# An antibody Fv against a cyanobacterial PIN domain protein

Target, a PIN domain-containing protein from Cyanophyceae: MKTVFADTGFWIALLNPKDRWHRKSLTLYQSLEAQQVRVITSEMVLTELLNFFSKFHSFARKEVALRVQQMKQHPNVTVIPQNTKQFDLALELYLQREDKQWSLTDCCSFLIMKELDITTALAHDKHFIQAGFQNLLNDE

Starting antibody Fv: VH: EVQLVESGGGLVQPGGSLRLSCAASGFTSPYDPLHWVRQAPGKGLEWVASIYVGVGFSYYADSVKGRFTISADTSKNTAYLQMNSLRAEDTAVYYCARSSEDDLSALDYWGQGTLVTVSS VL: DIQMTQSPSSLSASVGDRVTITCRASQSIDDDVAWYQQKPGKAPKLLIYSASTLQSGVPSRFSGSRSGTDFTLTISSLQPEDFATYYCQQEDFHLFTFGQGTKVEIK

A model of the two together, with the target as the first chain:
């Protein structure tokens, strides 16, 4: 069973028609659903997603929140709950990698991927490449 | 080569139901959104509903929420509009349309339309 | 909800005239505005997308532009086949809105 980790940039692209990656994310999502690929994401990623849309009009805010609720019920999507151990380990990685511009969310995502032996991300952020992972959204 | 063909229109009493179909052919990508747009006699265009087939998300105009349901059957390359609790103001030609590959907010392929008449 | 207020509602012009139709968005939006031509008994036809990009196969006398919340369709030299109704359309977070339409009549 193939498993991928979904980053904030992927979810934004999927939901926002004005995102430059919108069309590619729709195509990619349908391909993965047809293959019944398991999608892992995290509450920290979903927090970033909701915060990104917090400045949008009320319809958009409501729709994104409803889609997050649907993700948590979806049989092929697993949302990793946030906890203090995960936060502290991510903060340690954040401190260790002074040479990178990785957010705390990035660090948390990388640690989840390492723990679950996931090598492929639904992402376009270069930070995933820098951390040794493969991105499924890329510039072509 | 690329075609959208609507069917299922007709005469129906207020409170009745109809199911419209939009058969698509010649498209190389099933991912682009499909839309229903209606036009009452002598009036302008009104967006009704959209389905993002790849993700299964549906969106509706306020005027039809709770009464209409858009769906798709990818094995048949067909989208549907289930219309319930029909009202006289739903009388219109219903077009199905598809988003442009170049701009998903623009509708570059349209069917010929199917007439729905709601009257007692 | 974003409204698209289209003006004028109708106009009469002669072959060769420059025709301008305007849509005003009720609030700031991106360049996700499209323009359509519809002839009686026919489905709409896409002319312009992304405010100013000409759809393939559409004559170069059609053009689109934007100034703030005002979007404009211009026909530089009106032809007899341009008798039609024109609609602008926007999309905001999956919600689509059309202008009321502008009927262009040939004198």
């Amino acid at each position: 069973m193939k498993t991928v980790f979904a980053d904030t940039g992927f979810w934004i692209a999927l939901l926002n028609p004005k995102d430059r990656w919108h069309r590619k994310s729709l195509t990619l999502y349908q391909s993965l659903e047809a293959q019944q690929v398991r999608v892992i994401t995290s509450e920290m990623v979903l927090t970033e997603l909701l915060n990104f849309f917090s400045k949008f009009h009320s319809f958009a805010r409501k729709e994104v929140a409803l889609r997050v609720q649907q993700m948590k019920q979806h049989p092929n999507v697993t949302v990793i709950p946030q906890n203090t151990k995960q936060f502290d380990l991510a903060l340690e990685l954040y401190l260790q990698r002074e040479d990178k511009q990785w957010s705390l969310t990035d660090c948390c995502s990388f640690l989840i991927m390492k723990e679950l032996d996931i090598t492929t991300a639904l992402a376009h952020d270069k930070h995933f490449i820098q951390a040794g992972f493969q991105n499924l959204l890329n510039d072509e | 080569e690329v075609q959208l063909v609507e069917s299922g229109g007709g005469l129906v009493q207020p409170g009745g139901s109809l199911r419209l179909s939009c058969a698509a052919s010649g498209f190389t990508s099933p991912y682009d959104p499909l839309h229903w747009v209606r036009q009452a006699p002598g009036k302008g265009l009104e967006w009704v509903a959209s389905i993002y087939v790849g993700v299964g998300f549906s969106y509706y105009a306020d005027s039809v929420k709770g009464r209409f349901t858009i769906s798709a059957d990818t094995s048949k390359n067909t989208a549907y509009l289930q219309m319930n609790s029909l009202r006289a103001e739903d009388t219109a030609v219903y077009y199905c349309a598809r988003s442009s590959e170049d701009d998903l907010s623009a509708l570059d392929y349209w069917g010929q339309g199917t007439l729905v008449t709601v009257s007692s | 909800d974003i409204q698209m207020t289209q003006s004028p509602s109708s106009l009469s012009a002669s072959v060769g005239d420059r025709v301008t139709i305007t849509c005003r968005a009720s609030q700031s939006i991106d360049d996700d505005v499209a323009w359509y031509q519809q002839k009686p008994g026919k489905a709409p036809k896409l002319l312009i997308y992304s405010a100013s990009t000409l759809q393939s196969g559409v004559p170069s006398r059609f053009s689109g532009s934007r100034s703030g919340t005002d979007f404009t369709l211009t026909i530089s030299s009106l032809q007899p086949e341009d008798f039609a109704t024109y609609y602008c359309q926007q999309e905001d977070f999956h919600l689509f809105t059309f202008g009321q339409g502008t009927k262009v009549e040939i004198k």

Antibody residues carry the prefix HC (heavy chain) or LC (light chain) and are numbered sequentially along each chain. Unprefixed residues belong to the target. Every structure, and every gain or loss of binding described here, was computed rather than measured.

The site was mostly helical. CDR-H2 lay against a largely hydrophobic patch of L14, L15, L26 and Y29 and reached E63 and R67, while CDR-H1 and CDR-H3 met R23. CDR-L3 covered L15, P17, F53, F59, A60 and V64, and acidic light-chain residues surrounded K18. Each mutant was compared with the reference, the best design up to that point, beginning with the starting Fv.

## CDR-H2 and its surroundings

The HC G54Y mutant was a keeper, predicted to bind the target far better. The glycine had only brushed Y29, Q30 and E33, and the tyrosine merely grazed Q30. Nearby, HC Y52 gained a hydrogen bond to H22 and HC Y31 reached L26, although HC D32 lost its salt bridge to R23. Replacing a flexible glycine may have helped by settling the loop. This mutant became the reference.

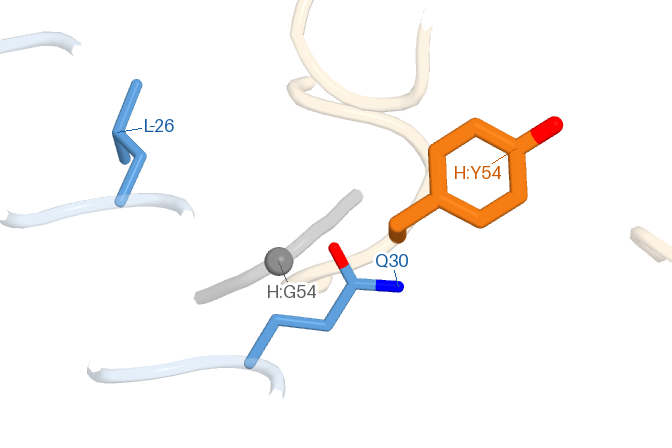
HC G54Y beside target L26 and Q30, with the old side chain in gray, the new one in orange and target residues in blue. Only one of the repeated predictions is pictured each time, with dashes for its possible hydrogen bonds; a bond that most other predictions lack is treated as absent in the text.

Relative to that reference, HC V53P made a far poorer predicted binder. The valine had no steady target contact, and the mutant could not be placed reliably. Proline restricts the backbone and lacks an amide hydrogen, so it may have distorted the loop in this sequence context.

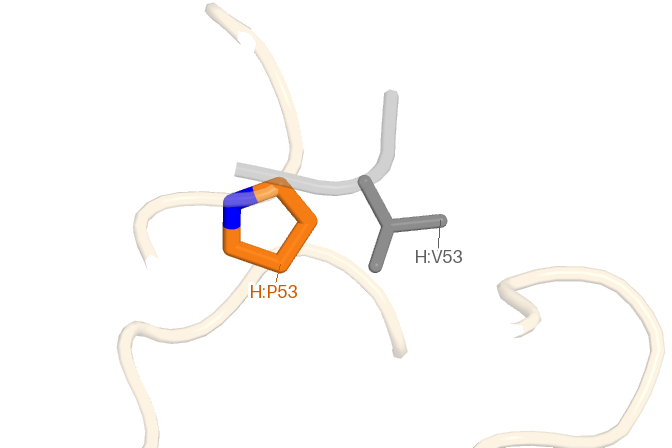
HC V53P, with no target residue close enough to be drawn.

The predicted grip of the HC F57I mutant loosened greatly. The phenylalanine had rested against L14, Y29 and R67, whereas isoleucine gave no trustworthy model of the complex. Hydrophobicity alone was apparently insufficient, and the reach of a flat ring may have mattered.

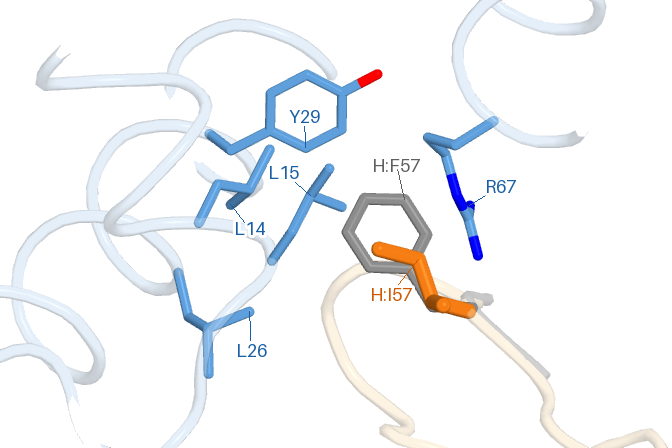
HC F57I laid onto the earlier design's pose, near target L14, L15, L26, Y29 and R67.

After HC P33K/V53P, predicted binding improved. Neither position held a steady target contact before or after. Elsewhere, HC E101 formed a salt bridge with R23 and LC D92 one with K18, while backbone hydrogen bonds to both target residues disappeared. Since HC V53P alone had fared so badly, removing the CDR-H1 proline or adding the lysine probably let the loops accommodate it. Both changes entered the reference.

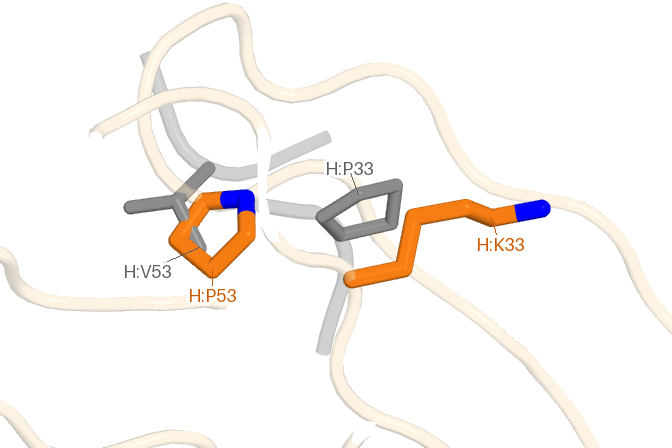
HC P33K/V53P, with no target residue close enough to be drawn.

The HC Y52Q/F57Q mutant was one to drop, with far worse predicted binding. HC Q52 still touched L26 but lost the tyrosine's hydrogen bond to H22. HC Q57 traded contact with L14 and Y29 for a hydrogen bond to the L14 backbone. Flexible amides probably covered this greasy surface less well than rings, though the two effects could not be separated.

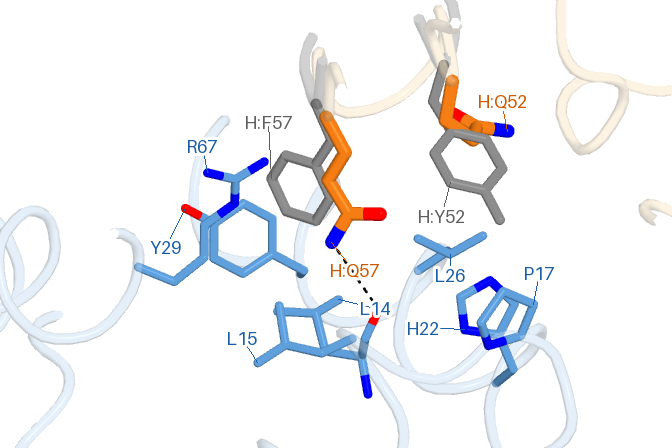
HC Y52Q/F57Q near target L14, L15, H22, L26, Y29 and R67.

## CDR-L3 and the adjoining CDR-H2 face

Compared with the reference, LC H94R gave a much poorer binder in the model. Like the histidine, arginine hydrogen-bonded to the L15 backbone and lay against P17, so local contacts did not explain the result. Further away, HC Y31 lost L26 and T27, suggesting that the longer, charged side chain shifted the fit.

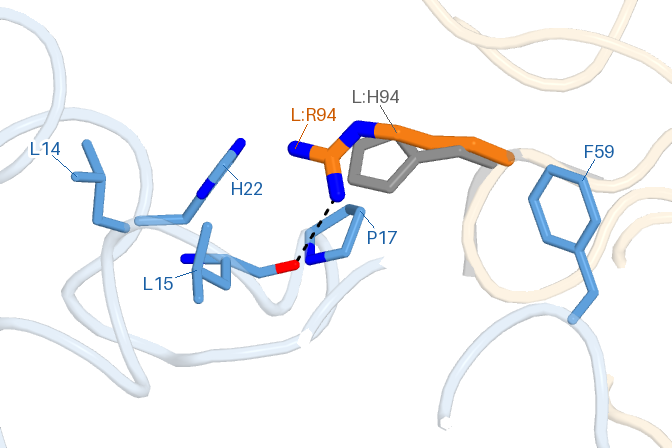
LC H94R near target L14, L15, P17, H22 and F59.

With HC Y59E/LC H94F, the computed grip loosened sharply. HC E59 exchanged the tyrosine's contact with E63 for a salt bridge to R67. LC F94 stayed against P17, but its ring had no donor for the L15 backbone. The new ion pair evidently did not make up for what was lost, which included the bridge from LC D92 to K18.

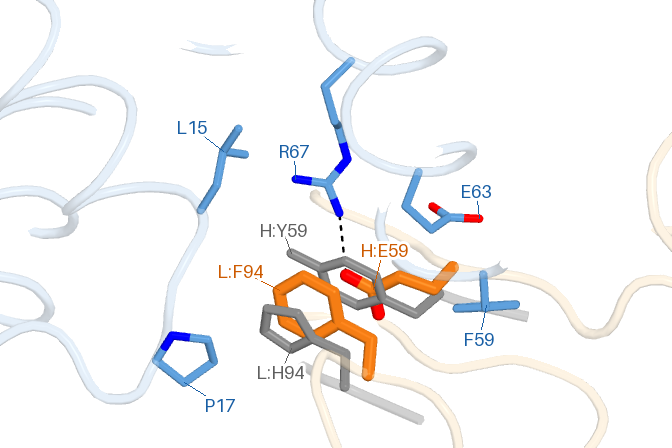
HC Y59E/LC H94F near target L15, P17, F59, E63 and R67.

Predicted binding after HC F57I/LC F93W deteriorated greatly. HC I57 this time retained L14 and Y29. LC F93 had nestled among L15, N16, F53, A60 and V64; tryptophan lost N16, spread to F56, F59 and E63, and hydrogen-bonded to the L15 backbone. Meanwhile LC D30 and LC D92 lost their hold on K18. Because HC F57I had already done badly alone, the tryptophan's own effect remained uncertain.

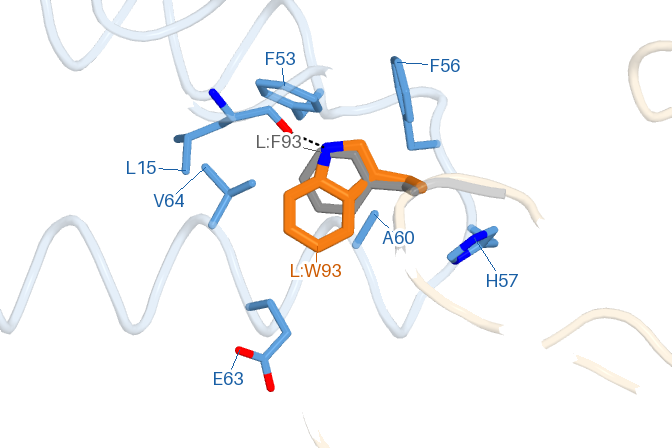
LC F93W near target L15, F53, F56, H57, A60, E63 and V64.

HC Y52W/LC F93L was a mutant to discard, expected to bind far worse. No reliable complex emerged, so the new contacts were unknown. Tryptophan removed the tyrosine's hydroxyl and added bulk near H22, while leucine offered less surface to the pocket around F53. Either could have been responsible.

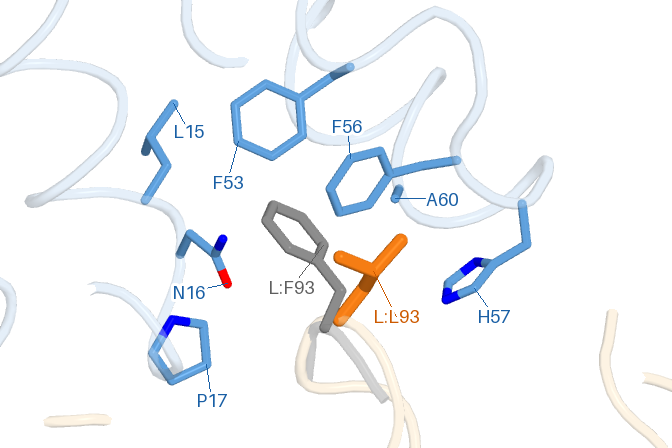
LC F93L laid onto the earlier design's pose, near target L15, N16, P17, F53 and A60.

Against the reference, HC Y59D/LC H94L made a far weaker predicted binder. Aspartate formed a salt bridge with R67 but also sat close to the like charge of E63. Leucine kept P17 and lost the hydrogen bond to L15. Again, an acid at HC 59 had been paired with a nonpolar residue at LC 94, leaving their separate costs unresolved.

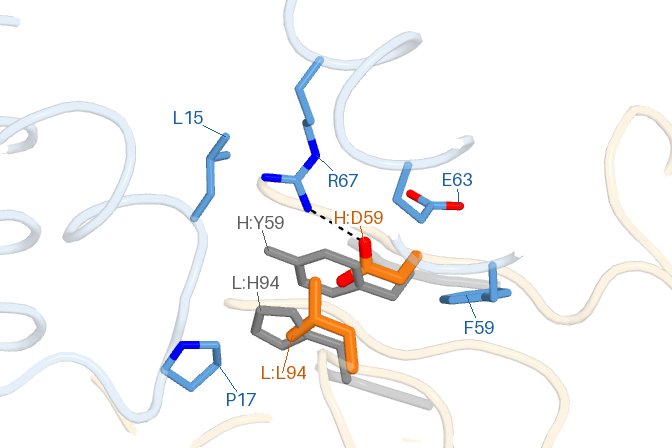
HC Y59D/LC H94L near target L15, P17, F59, E63 and R67.

The modelled grip of the HC Y54N/LC L95H mutant loosened. Asparagine touched Q30 as the tyrosine by now did. LC H95 kept F59 and gained a hydrogen bond to E63, but gave up the leucine's contact with H57. LC D92 also lost H57, and HC W47 lost F59. A more polar residue may have unsettled this cluster, though the missing ring at HC 54 could also have contributed.

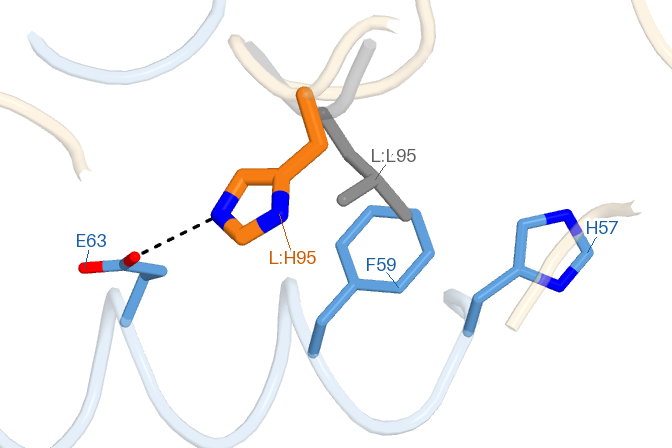
LC L95H near target H57, F59 and E63.

Following HC Y59N/LC F93I, computed binding deteriorated severely. The rings that had met E63 and the F53 pocket were both replaced by smaller side chains, and the Fv found no dependable placement. Lost surface coverage was a plausible cause, at either position or both.

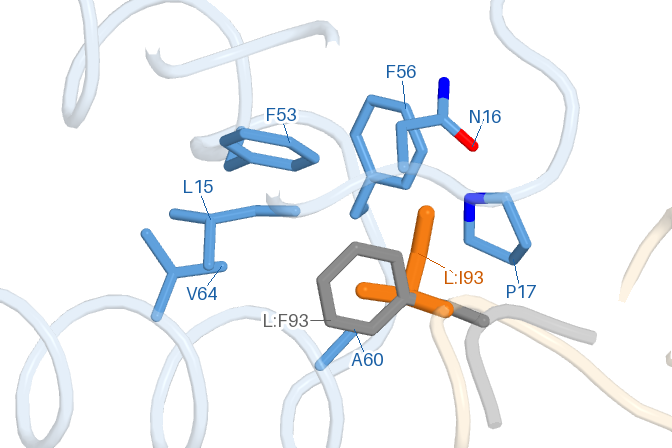
LC F93I near target L15, N16, P17, F53, A60 and V64.

The HC F57W/LC D92E mutant was dropped, with much worse predicted binding. Tryptophan kept L14 and Y29 and added L15 and R67. Glutamate preserved the K18 salt bridge but lost the aspartate's contact and backbone hydrogen bond with H57. LC L95 also lost H57, and the salt bridge from HC K65 to E63 broke. Larger side chains may have displaced this edge of the interface despite conserving the chemistry.

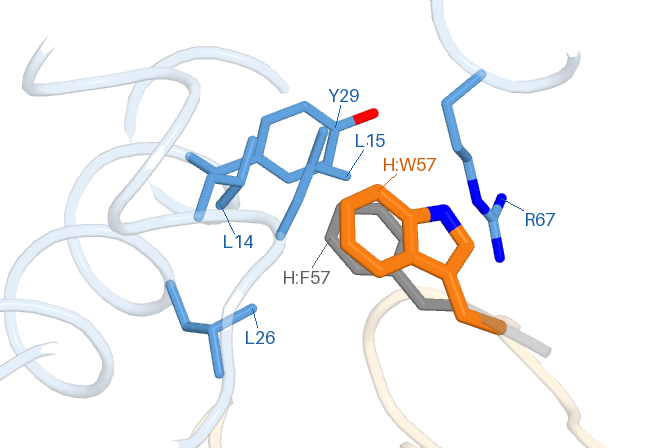
HC F57W near target L14, L15, L26, Y29 and R67.

Relative to the reference, HC V55Y/LC H94T gave a poorer predicted binder. The valine had lain on L26 and Y29; tyrosine kept L26, left Y29, reached Q30 and hydrogen-bonded to T27. Threonine retained P17 without the hydrogen bond to L15, perhaps being too short. The decline was milder than in the other LC 94 mutants, but neither change was isolated.

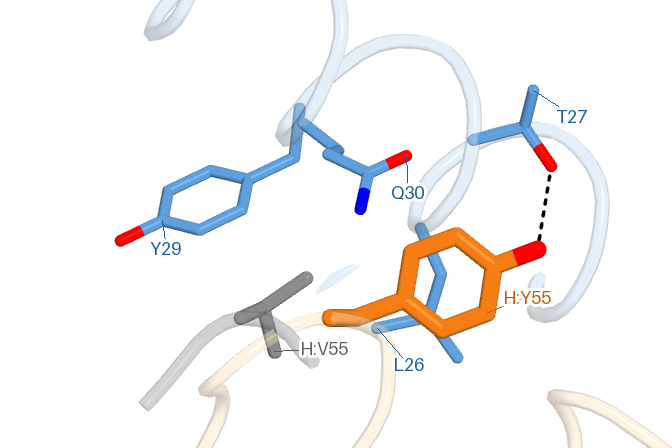
HC V55Y near target L26, T27, Y29 and Q30.

With LC F93R alone, the predicted grip loosened drastically, and no credible complex was obtained. The phenylalanine's pocket was lined mainly by nonpolar L15, F53, A60 and V64, where burying a charge would probably be costly.

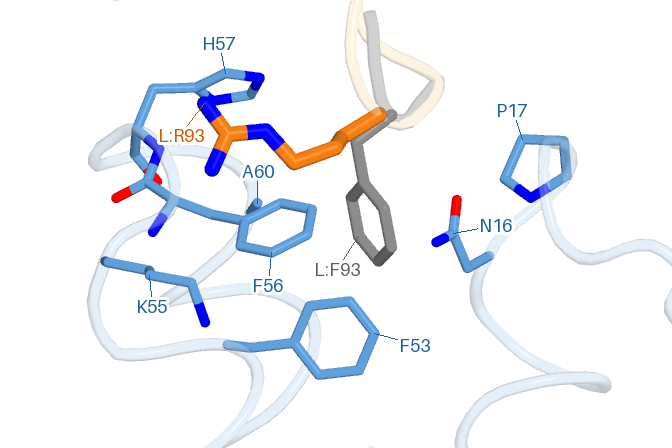
LC F93R laid onto the earlier design's pose, near target N16, P17, F53, K55, F56, H57 and A60.

## The rim at Q30, K18 and R23

Predicted binding after HC Y54H/LC D32N improved. Histidine touched Q30 more lightly than tyrosine had, and asparagine only skimmed K18, giving up the aspartate's salt bridge. HC P30 settled against L26, T27 and Q30 as HC Y31 withdrew from L26 and T27. That rearrangement may have helped, and K18 still had acidic partners, but neither change could be credited alone. Both were carried into the reference.

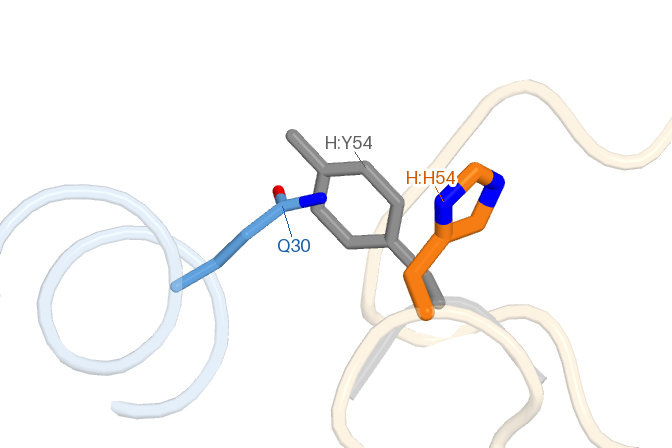
HC Y54H beside target Q30.

The HC Y31D/Y52T mutant was one to drop, predicted to bind far worse. Aspartate kept the tyrosine's contact with R23 and added a salt bridge. Threonine, however, made no steady contact, abandoning H22 and L26. The lost reach at HC 52 was a likely cause, though the acid could have contributed.

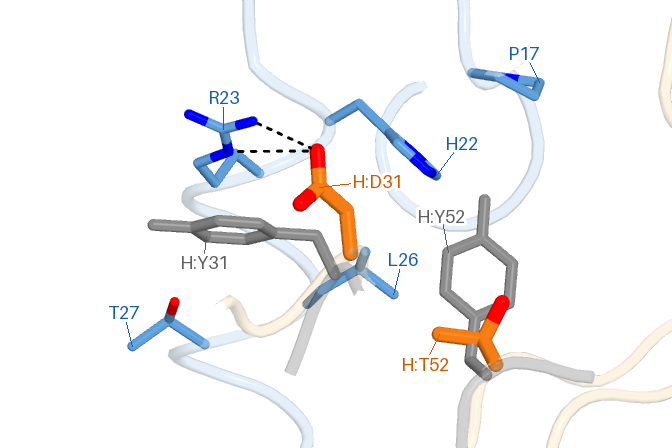
HC Y31D/Y52T near target P17, H22, R23, L26 and T27.

## The whole interface

The best design overall carried HC P33K/V53P/G54H and LC D32N. It had a confidently modelled interface and was predicted to bind far better than the starting Fv.

Final antibody Fv: VH: EVQLVESGGGLVQPGGSLRLSCAASGFTSPYDKLHWVRQAPGKGLEWVASIYPHVGFSYYADSVKGRFTISADTSKNTAYLQMNSLRAEDTAVYYCARSSEDDLSALDYWGQGTLVTVSS VL: DIQMTQSPSSLSASVGDRVTITCRASQSIDDNVAWYQQKPGKAPKLLIYSASTLQSGVPSRFSGSRSGTDFTLTISSLQPEDFATYYCQQEDFHLFTFGQGTKVEIK

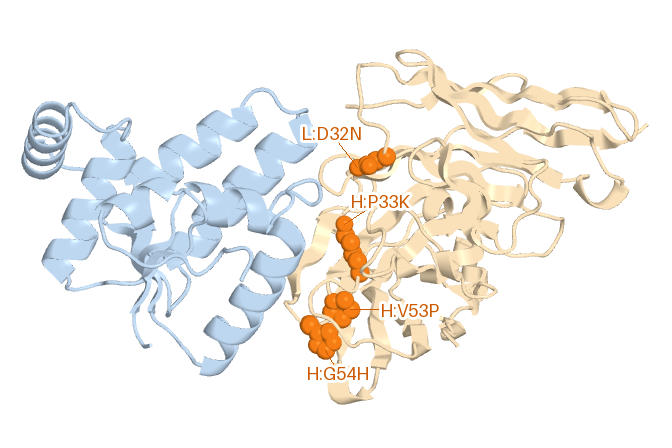
The final complex, with the target in pale blue, the antibody in pale orange and side chains that differ from the start as orange spheres.

For this target, the predictions favored phenylalanine at HC 57, against L14, L26 and Y29, and at LC 93, in the pocket of L15, F53, A60 and V64. They also favored histidine at LC 94, beside P17 and hydrogen-bonded to the L15 backbone. Each of these positions had a single substitution that fared far worse. Evidence from paired changes, and so less certain, supported HC Y52 spanning H22 and L26, compact HC V55 by Y29, HC Y59 against E63, and LC D92 and LC L95 around H57. K18 kept salt bridges to LC D30 and LC D92 without needing an acid at LC 32.

The predicted gains came from positions with little target contact or at the rim: a ring in place of glycine at HC 54, later histidine together with LC N32, and proline at HC 53 when accompanied by HC K33. The predictions argued against introducing that proline alone, putting arginine at LC 93 or LC 94, or shrinking the central aromatic residues. Mutants that gave up a ring for a new salt bridge, or added contacts with a tryptophan, also fared worse in every combination tried.